# Reading Substitutions at a Helical Binding Site: Chemotaxis Protein Methyltransferase

The target is the chemotaxis protein methyltransferase from Gammaproteobacteria, and the binder is a 70-residue minibinder.

Target sequence: MSDSKGYEAFSEFLERHSGIALGPNKQYLVSSRLRSILRDTGVEDLGELLKLVERDVRGTLRSQIVDAMTTNETLWFRDTHPFEILRDRLLPEFVDSKVRQPLRIWSAACSTGQEPYSISMIIDQFKQRRPGALNGEKIIATDISSRVLADARAGEYAMLALGRGLDTQQLKQYFDQTSDGRWRVKQPIASRVEFRPLNLLESYSLLGQFHFVFCRNVLIYFSGDLKRQILLKIHQCLHPGGYLIVGASEAVNGLNDYFEMVHCRPGIIYRKR

Starting binder sequence: REIPDPVLKMFFIARRFYRLAERGLLSDDNDDFAYILRRYRDLRRRNRDNRRYREFFEEFDFLIREARRR

Every structure here is a computer model of target and binder together, and every outcome is a prediction drawn from such models, not a laboratory measurement.

## 1. Phe11 to Tyr, Glu55 to Gln

The starting design is the first lead. Its Phe11, on helix 1, lies against target residues Met159, Leu162, Gly163, Leu166, Asp167, Thr168 and Leu171. Glu55, on helix 3, forms a salt bridge with the target's Arg182. The substitutions add a hydroxyl to the first side chain and remove the charge from the second.

The design scores below the current lead, which stays in place. The model gives no pose reliable enough to show new contacts. A likely factor is that neutral Gln55 cannot maintain a salt bridge with Arg182, though the two changes are not separated.

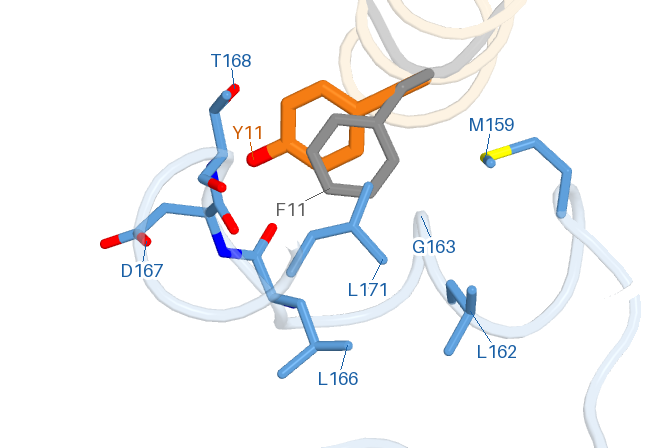
Phe11 to Tyr, with the old side chain in gray, the new one in orange and target residues including Met159, Leu166 and Leu171 in blue; the variant is laid onto the earlier design's pose. The close-ups each come from a single predicted structure, whose polar contacts are dashed; a bond that most other predictions lack is treated as absent in the text.

## 2. Phe11 to Tyr, Phe17 to Trp, Phe56 to Met, Phe60 to Ile

Phe11 keeps the broad contact described above. Phe17, also on helix 1, has no lasting target contact. On helix 3, Phe56 rests on the target's Met159 and Leu160, and Phe60 on Leu160. This design changes all four aromatic residues.

It ranks lower than the current lead, so none of the four is kept. The new interface cannot be read with confidence. One possible cost is the polar hydroxyl of Tyr11, placed among several nonpolar target side chains, but four simultaneous changes leave the blame unassigned.

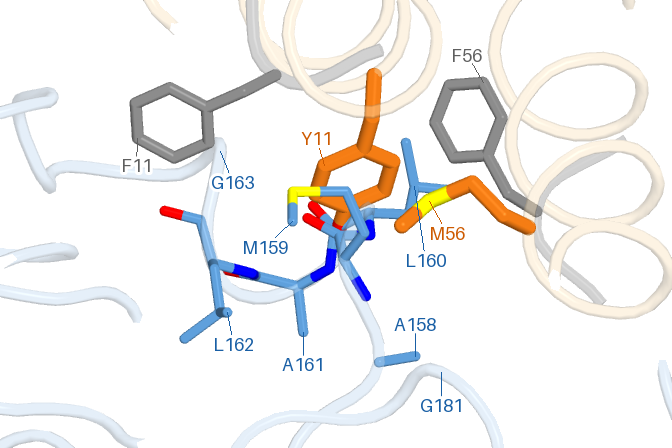
Phe11 to Tyr and Phe56 to Met near target residues Met159, Leu160, Leu162 and Gly163, with the variant laid onto the earlier design's pose.

## 3. Pro4 to Asn, Phe56 to Trp

Pro4 sits in the binder's leading loop and only grazes the target's Gln177. Phe56 covers Met159 and Leu160, as before. One substitution puts a polar side chain in the loop; the other enlarges the aromatic group on helix 3.

The pair underperforms the current lead in silico, and the lead is unchanged. The modelled pose is too uncertain to list contacts. Trp is larger than Phe and may fit poorly beside Met159 and Leu160, although Asn4 could also contribute.

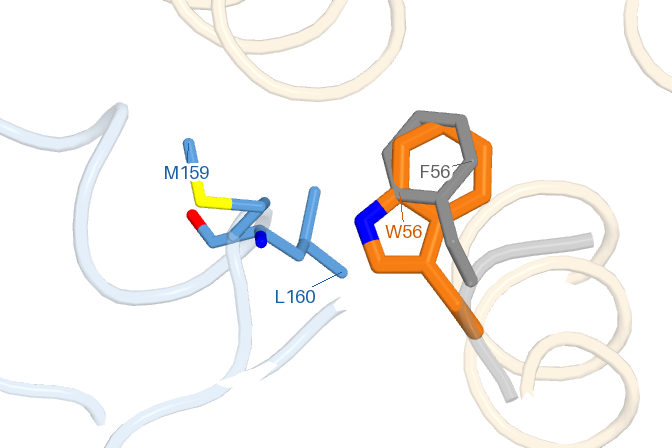
Phe56 to Trp beside target residues Met159 and Leu160.

## 4. Ala14 to Met, Phe60 to Ala

Two binder residues that share one target neighbor change size in opposite directions. Ala14, on helix 1, and Phe60, on helix 3, both touch Leu160. The first becomes longer and the second much smaller.

Predicted binding is reduced, and the current lead stands. No dependable contacts emerge for either new residue. Met14 may crowd a spot that suits a small side chain, but this design cannot distinguish that effect from the loss of the ring at position 60.

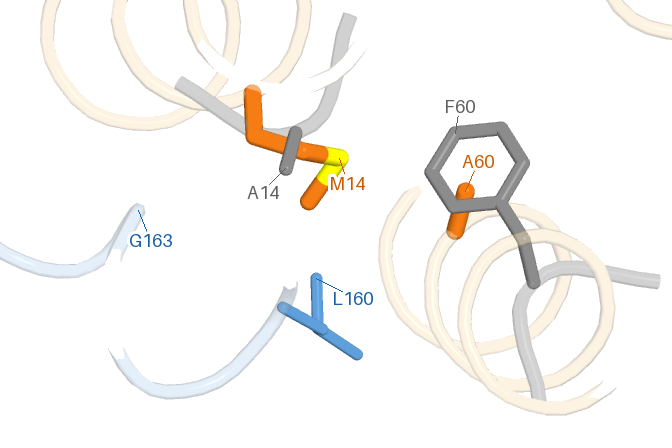
Ala14 to Met and Phe60 to Ala near target residues Leu160 and Gly163.

## 5. Phe11 to Ala, Arg69 to Gln

Phe11 now loses its ring altogether, and with it the means to reach most of its seven target neighbors. Arg69, near the end of helix 3, has no lasting target contact; its substitution replaces a positive charge with a neutral polar group.

The design scores below the current lead, and neither change is carried forward. Its pose is not settled enough to interpret. The small Ala11 probably leaves much of the nonpolar surface around Leu162, Leu166 and Leu171 uncovered.

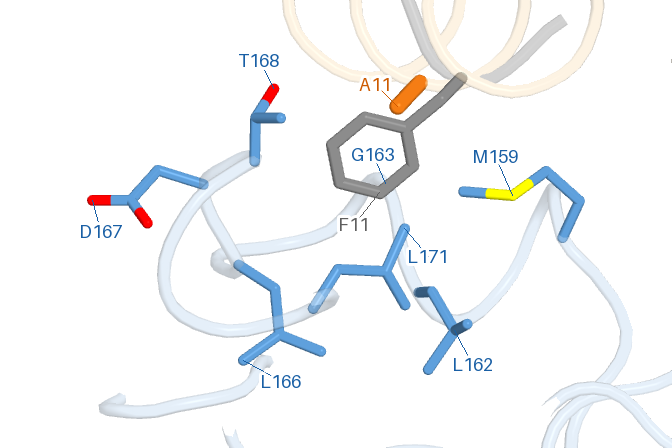
Phe11 to Ala near target residues Met159, Leu162, Leu166, Thr168 and Leu171.

## 6. Glu2 to Asp, Glu22 to Asp, Phe56 to Val, Arg69 to Ser

Glu2, in the leading loop, brushes the target's Gln177, while Glu22, on helix 1, brushes Leu75. Both keep their negative charge but become shorter. Phe56 gives up its ring for a small branched side chain over Met159 and Leu160, and Arg69, without a steady contact, becomes Ser.

This combination is predicted to be harmful, so the lead remains as it was. The model does not resolve the new contacts. Val56 is nonpolar but covers less surface than Phe, which is a plausible part of the loss.

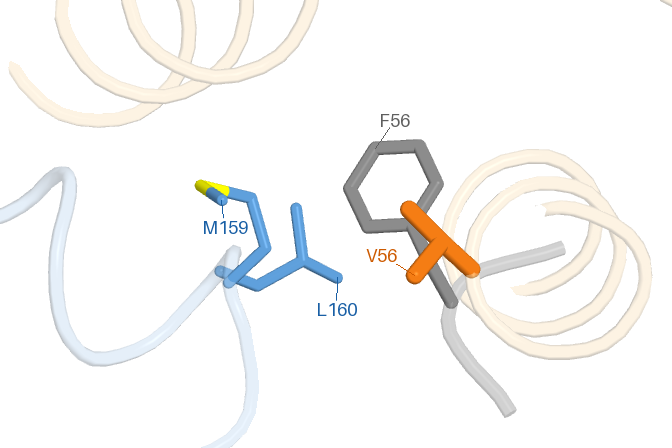
Phe56 to Val beside target residues Met159 and Leu160.

## 7. Phe17 to Tyr, Asp31 to Ala

Neither original residue has a lasting target contact. Phe17 is on helix 1, where Tyr keeps the ring and adds a hydroxyl. Asp31 is on helix 2, where Ala removes a negative charge.

The design outperforms the current lead in silico and replaces it, so both substitutions are carried forward. Tyr17 and Ala31 still make no steady contact, and Phe62 loses its contact with the target's Arg35. The contacts therefore do not explain the gain.

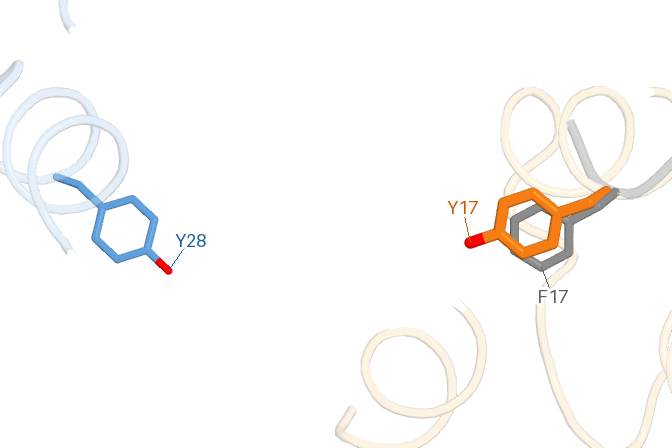
Phe17 to Tyr near target residue Tyr28.

## 8. Glu55 to Tyr, Glu59 to Trp

Both positions are on helix 3. In the new lead, Glu55 lies against Arg182 and forms a salt bridge with it, while Glu59 lightly meets Ala158 and Leu160. Large aromatic side chains replace the two acids.

The design ranks far lower than the current lead, which is retained. No trustworthy pose shows what the new rings touch. Tyr55 has no negative charge to pair with Arg182, a likely contributor, though Trp59 arrives with it.

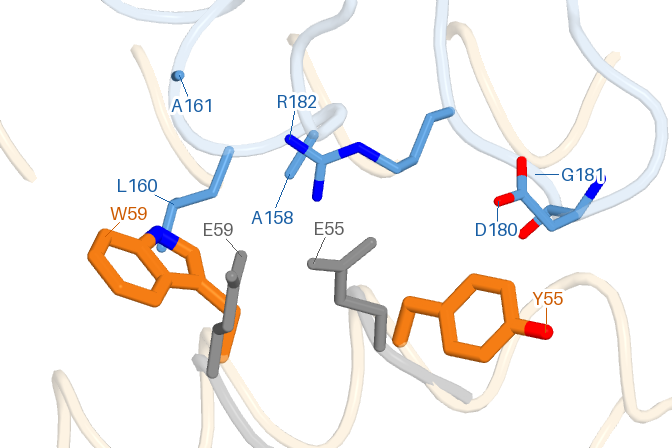
Glu55 to Tyr and Glu59 to Trp near target residues Ala158, Leu160, Gly181 and Arg182, with the variant laid onto the earlier design's pose.

## 9. Val7 to Pro, Arg15 to Phe, Tyr18 to Ala, Glu59 to Ala

Three of these residues are on helix 1. Val7 contacts Met159 and Trp183. Arg15 sits by Gly163 and Asp167 and hydrogen-bonds to the backbone of Leu166. Tyr18 covers Leu160 and Arg164. Glu59, on helix 3, grazes Ala158 and Leu160.

Predicted binding is greatly reduced, and all four substitutions are dropped. The model cannot place the new contacts confidently. Phe15 lacks the charge and hydrogen-bonding ability of Arg, one probable loss among several possible ones.

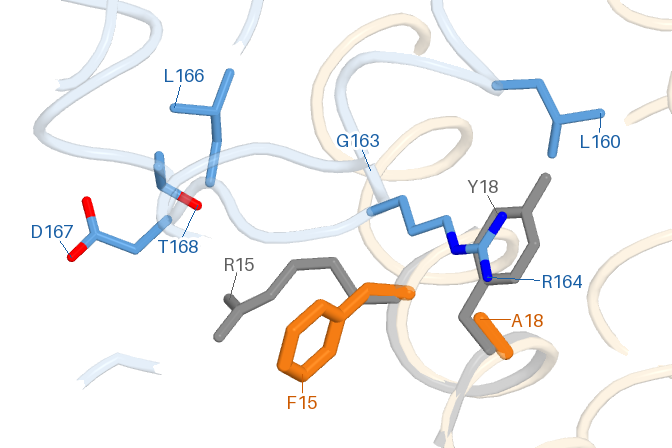
Arg15 to Phe and Tyr18 to Ala near target residues Leu160, Arg164, Leu166 and Asp167, with the variant laid onto the earlier design's pose.

## 10. Leu8 to Ile, Phe56 to Arg

Leu8, on helix 1, makes only marginal contact with the target's Thr168, and Ile is a nonpolar replacement of similar size. At Phe56 the change is drastic: a charged side chain takes over from the ring facing Met159 and Leu160.

The design scores far below the current lead, which is kept. Its contacts remain unclear. A positive charge is probably a poor match for the nonpolar side chains of Met159 and Leu160.

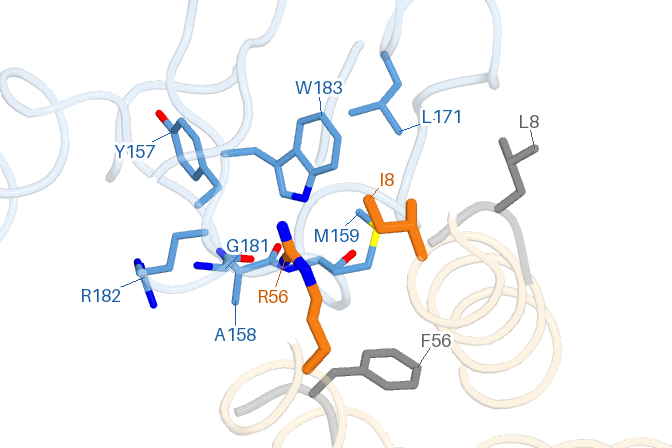
Phe56 to Arg and Leu8 to Ile near target residues Met159, Leu171, Gly181 and Trp183, with the variant laid onto the earlier design's pose.

## 11. Glu55 to Tyr, Glu59 to Leu

Tyr returns at position 55, again displacing the acid paired with Arg182. This time its companion at position 59 is Leu, a nonpolar side chain near Ala158 and Leu160.

The pair underperforms the current lead by a wide margin in silico, so the lead does not change. Once more, the pose is too doubtful for a contact list. The missing charge opposite Arg182 remains a reasonable suspect, but position 59 changes in both Tyr55 designs, so neither isolates it.

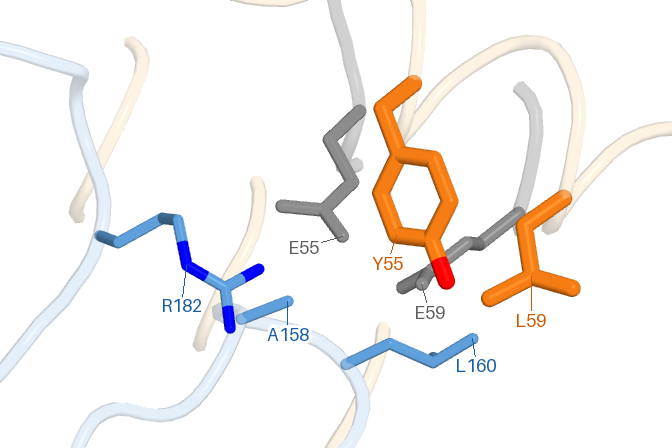
Glu55 to Tyr and Glu59 to Leu near target residues Ala158, Leu160 and Arg182.

## 12. Phe12 to Gln, Arg52 to Leu

Phe12, on helix 1, has no steady target contact. Arg52, on helix 3, hydrogen-bonds to the backbone of Thr178 and lies against Ser179 and Gly181. The substitutions exchange a nonpolar residue for a polar one at position 12 and do the reverse at position 52.

The design ranks higher than the current lead and becomes the new one, with both changes carried forward. Gln12 hydrogen-bonds with the target's Thr168, and Leu52 contacts Asp180 and Gly181. Gln's polarity suits Thr168, which may help, but the gain belongs to the pair.

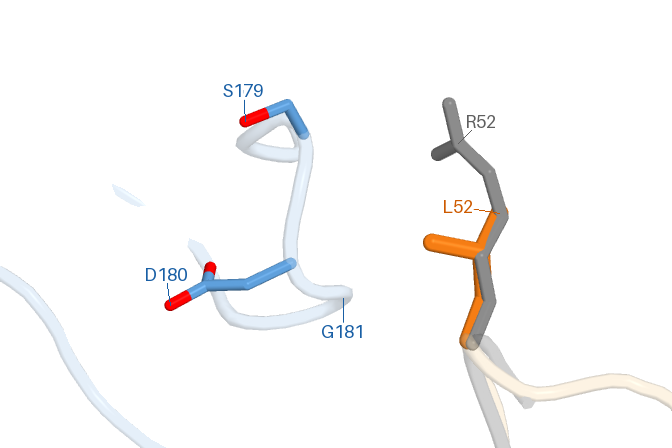
Arg52 to Leu near target residues Ser179, Asp180 and Gly181, with the old binder laid onto the new pose.

## 13. Ala14 to Tyr, Phe56 to Tyr

Ala14 touches Leu160 from helix 1, and Phe56 covers Met159 and Leu160 from helix 3. Both become Tyr, which is a large increase in size at the first position and an added hydroxyl at the second.

Predicted binding falls far below that of the current lead, which stays. Here the new contacts are readable. Tyr14 reaches Met159 and Leu160; Tyr56 touches Met159 and Gly181 and hydrogen-bonds to Gln177, Trp183 and the backbone of Gly181. Elsewhere, Leu8 gains Lys172, Met10 gains Met159 and Phe62 gains Ser31, but Leu52 loses Asp180 and Gly181, and Glu55 loses its salt bridge with Arg182. The added hydrogen bonds perhaps do not repay that lost charge pairing.

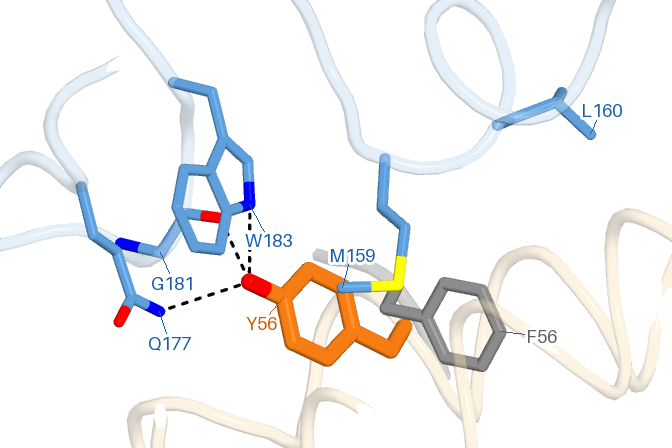
Phe56 to Tyr near target residues Met159, Leu160, Gln177, Gly181 and Trp183.

## 14. Ile3 to Leu, Tyr18 to His, Ala34 to Arg, Phe60 to Met

Ile3, in the leading loop, contacts Leu171, Lys172 and Trp183. Tyr18, on helix 1, covers Leu160 and Arg164. Ala34, on helix 2, has no steady contact, and Phe60, on helix 3, touches Leu160.

The set is predicted to be helpful: it scores above the current lead, and all four substitutions are carried forward. Leu3 keeps the same three neighbors. His18 hydrogen-bonds to the backbone of Leu160 and also touches Leu160, Gly163 and Arg164. Arg34 still lacks a steady contact, Met60 merely skims Leu160, Leu52 loses Asp180, and Phe56 loses Leu160. The polar His18 may account for some of the gain, but no design tests it alone.

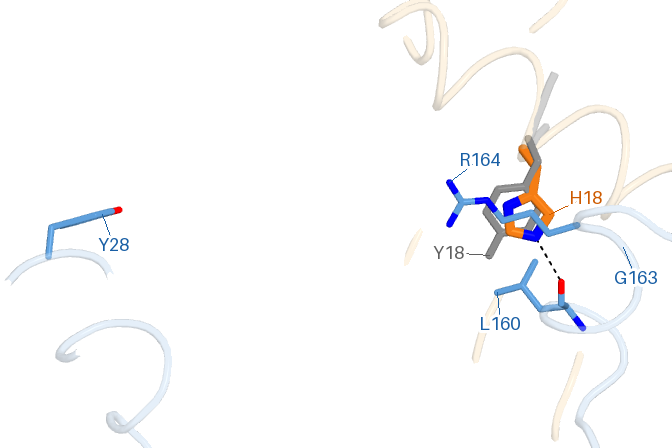
Tyr18 to His near target residues Tyr28, Leu160, Gly163 and Arg164.

## 15. Tyr17 to Arg, Glu59 to Ser

In this lead, Tyr17 grazes Leu160 from helix 1, while Glu59 lies firmly against the same residue from helix 3. Arg brings a positive charge to position 17, and Ser leaves a short, neutral side chain at position 59.

The design ranks below the current lead, and neither substitution is adopted. Arg17 has no steady contact and Ser59 only skims Leu160. Met10 gains Met159 and Phe56 regains Leu160, yet Gln12 loses its hydrogen bond with Thr168. Ser59's smaller size probably weakens coverage of Leu160.

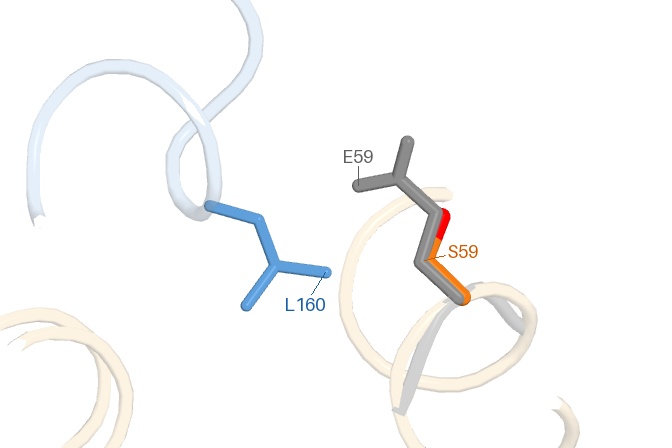
Glu59 to Ser near target residue Leu160, with the old binder laid onto the new pose.

## The best design

The best design overall is the one from trial 14. It carries Ile3 to Leu, Phe12 to Gln, Phe17 to Tyr, Tyr18 to His, Asp31 to Ala, Ala34 to Arg, Arg52 to Leu and Phe60 to Met, and it is predicted to rank far above the starting design.

Final binder sequence: RELPDPVLKMFQIARRYHRLAERGLLSDDNADFRYILRRYRDLRRRNRDNRLYREFFEEMDFLIREARRR

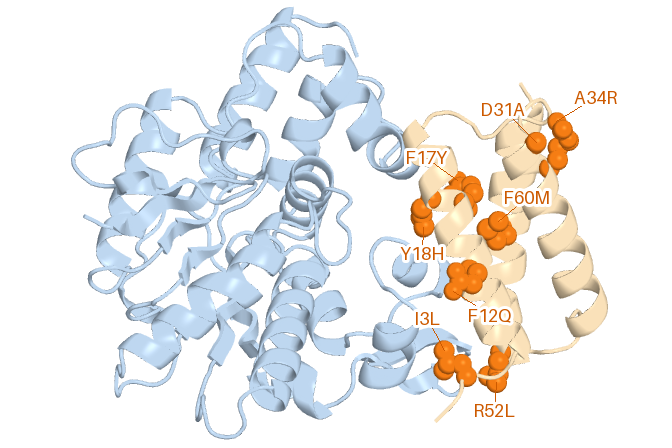
The whole final complex, with the target in pale blue, the binder in pale orange and the side chains that differ from the start shown as orange spheres.

## What this target wants from a binder

The predictions favor a nonpolar, aromatic center. Phe11 spans the surface from Met159 to Leu171, and every design that replaces it, with Tyr or Ala, ranks lower. Phe56 belongs beside Met159; Met, Trp, Val, Arg and Tyr all appear there in losing designs. Because other residues change each time, both lessons are strong hints rather than proof.

Around that center, charge and polarity matter. Keep an acid at position 55 for Arg182, and Arg15 for the backbone of Leu166. In the final model, Glu2 also pairs with Lys172 and Glu22 with Arg164. Gln12 suits Thr168, and His18 suits the backbone of Leu160. Glu59 is best left alone, since Trp, Ala, Leu and Ser all occur there in losing sets.

Near Leu160, a small Ala is favored at position 14, where the larger Met and Tyr both accompany losses. Position 60 is less clear: Met belongs to a winning set, Ile and Ala to losing ones. Nonpolar Leu works in the favored designs at position 3, near Leu171 and Trp183, and at position 52, near Gly181.

The predictions advise against trimming or adding polarity to the aromatic center, removing the charge opposite Arg182, or trading established contacts for new hydrogen bonds. Some gains, such as the one that came with Tyr17 and Ala31, have no explanation in the contacts and are best treated as observations, not rules.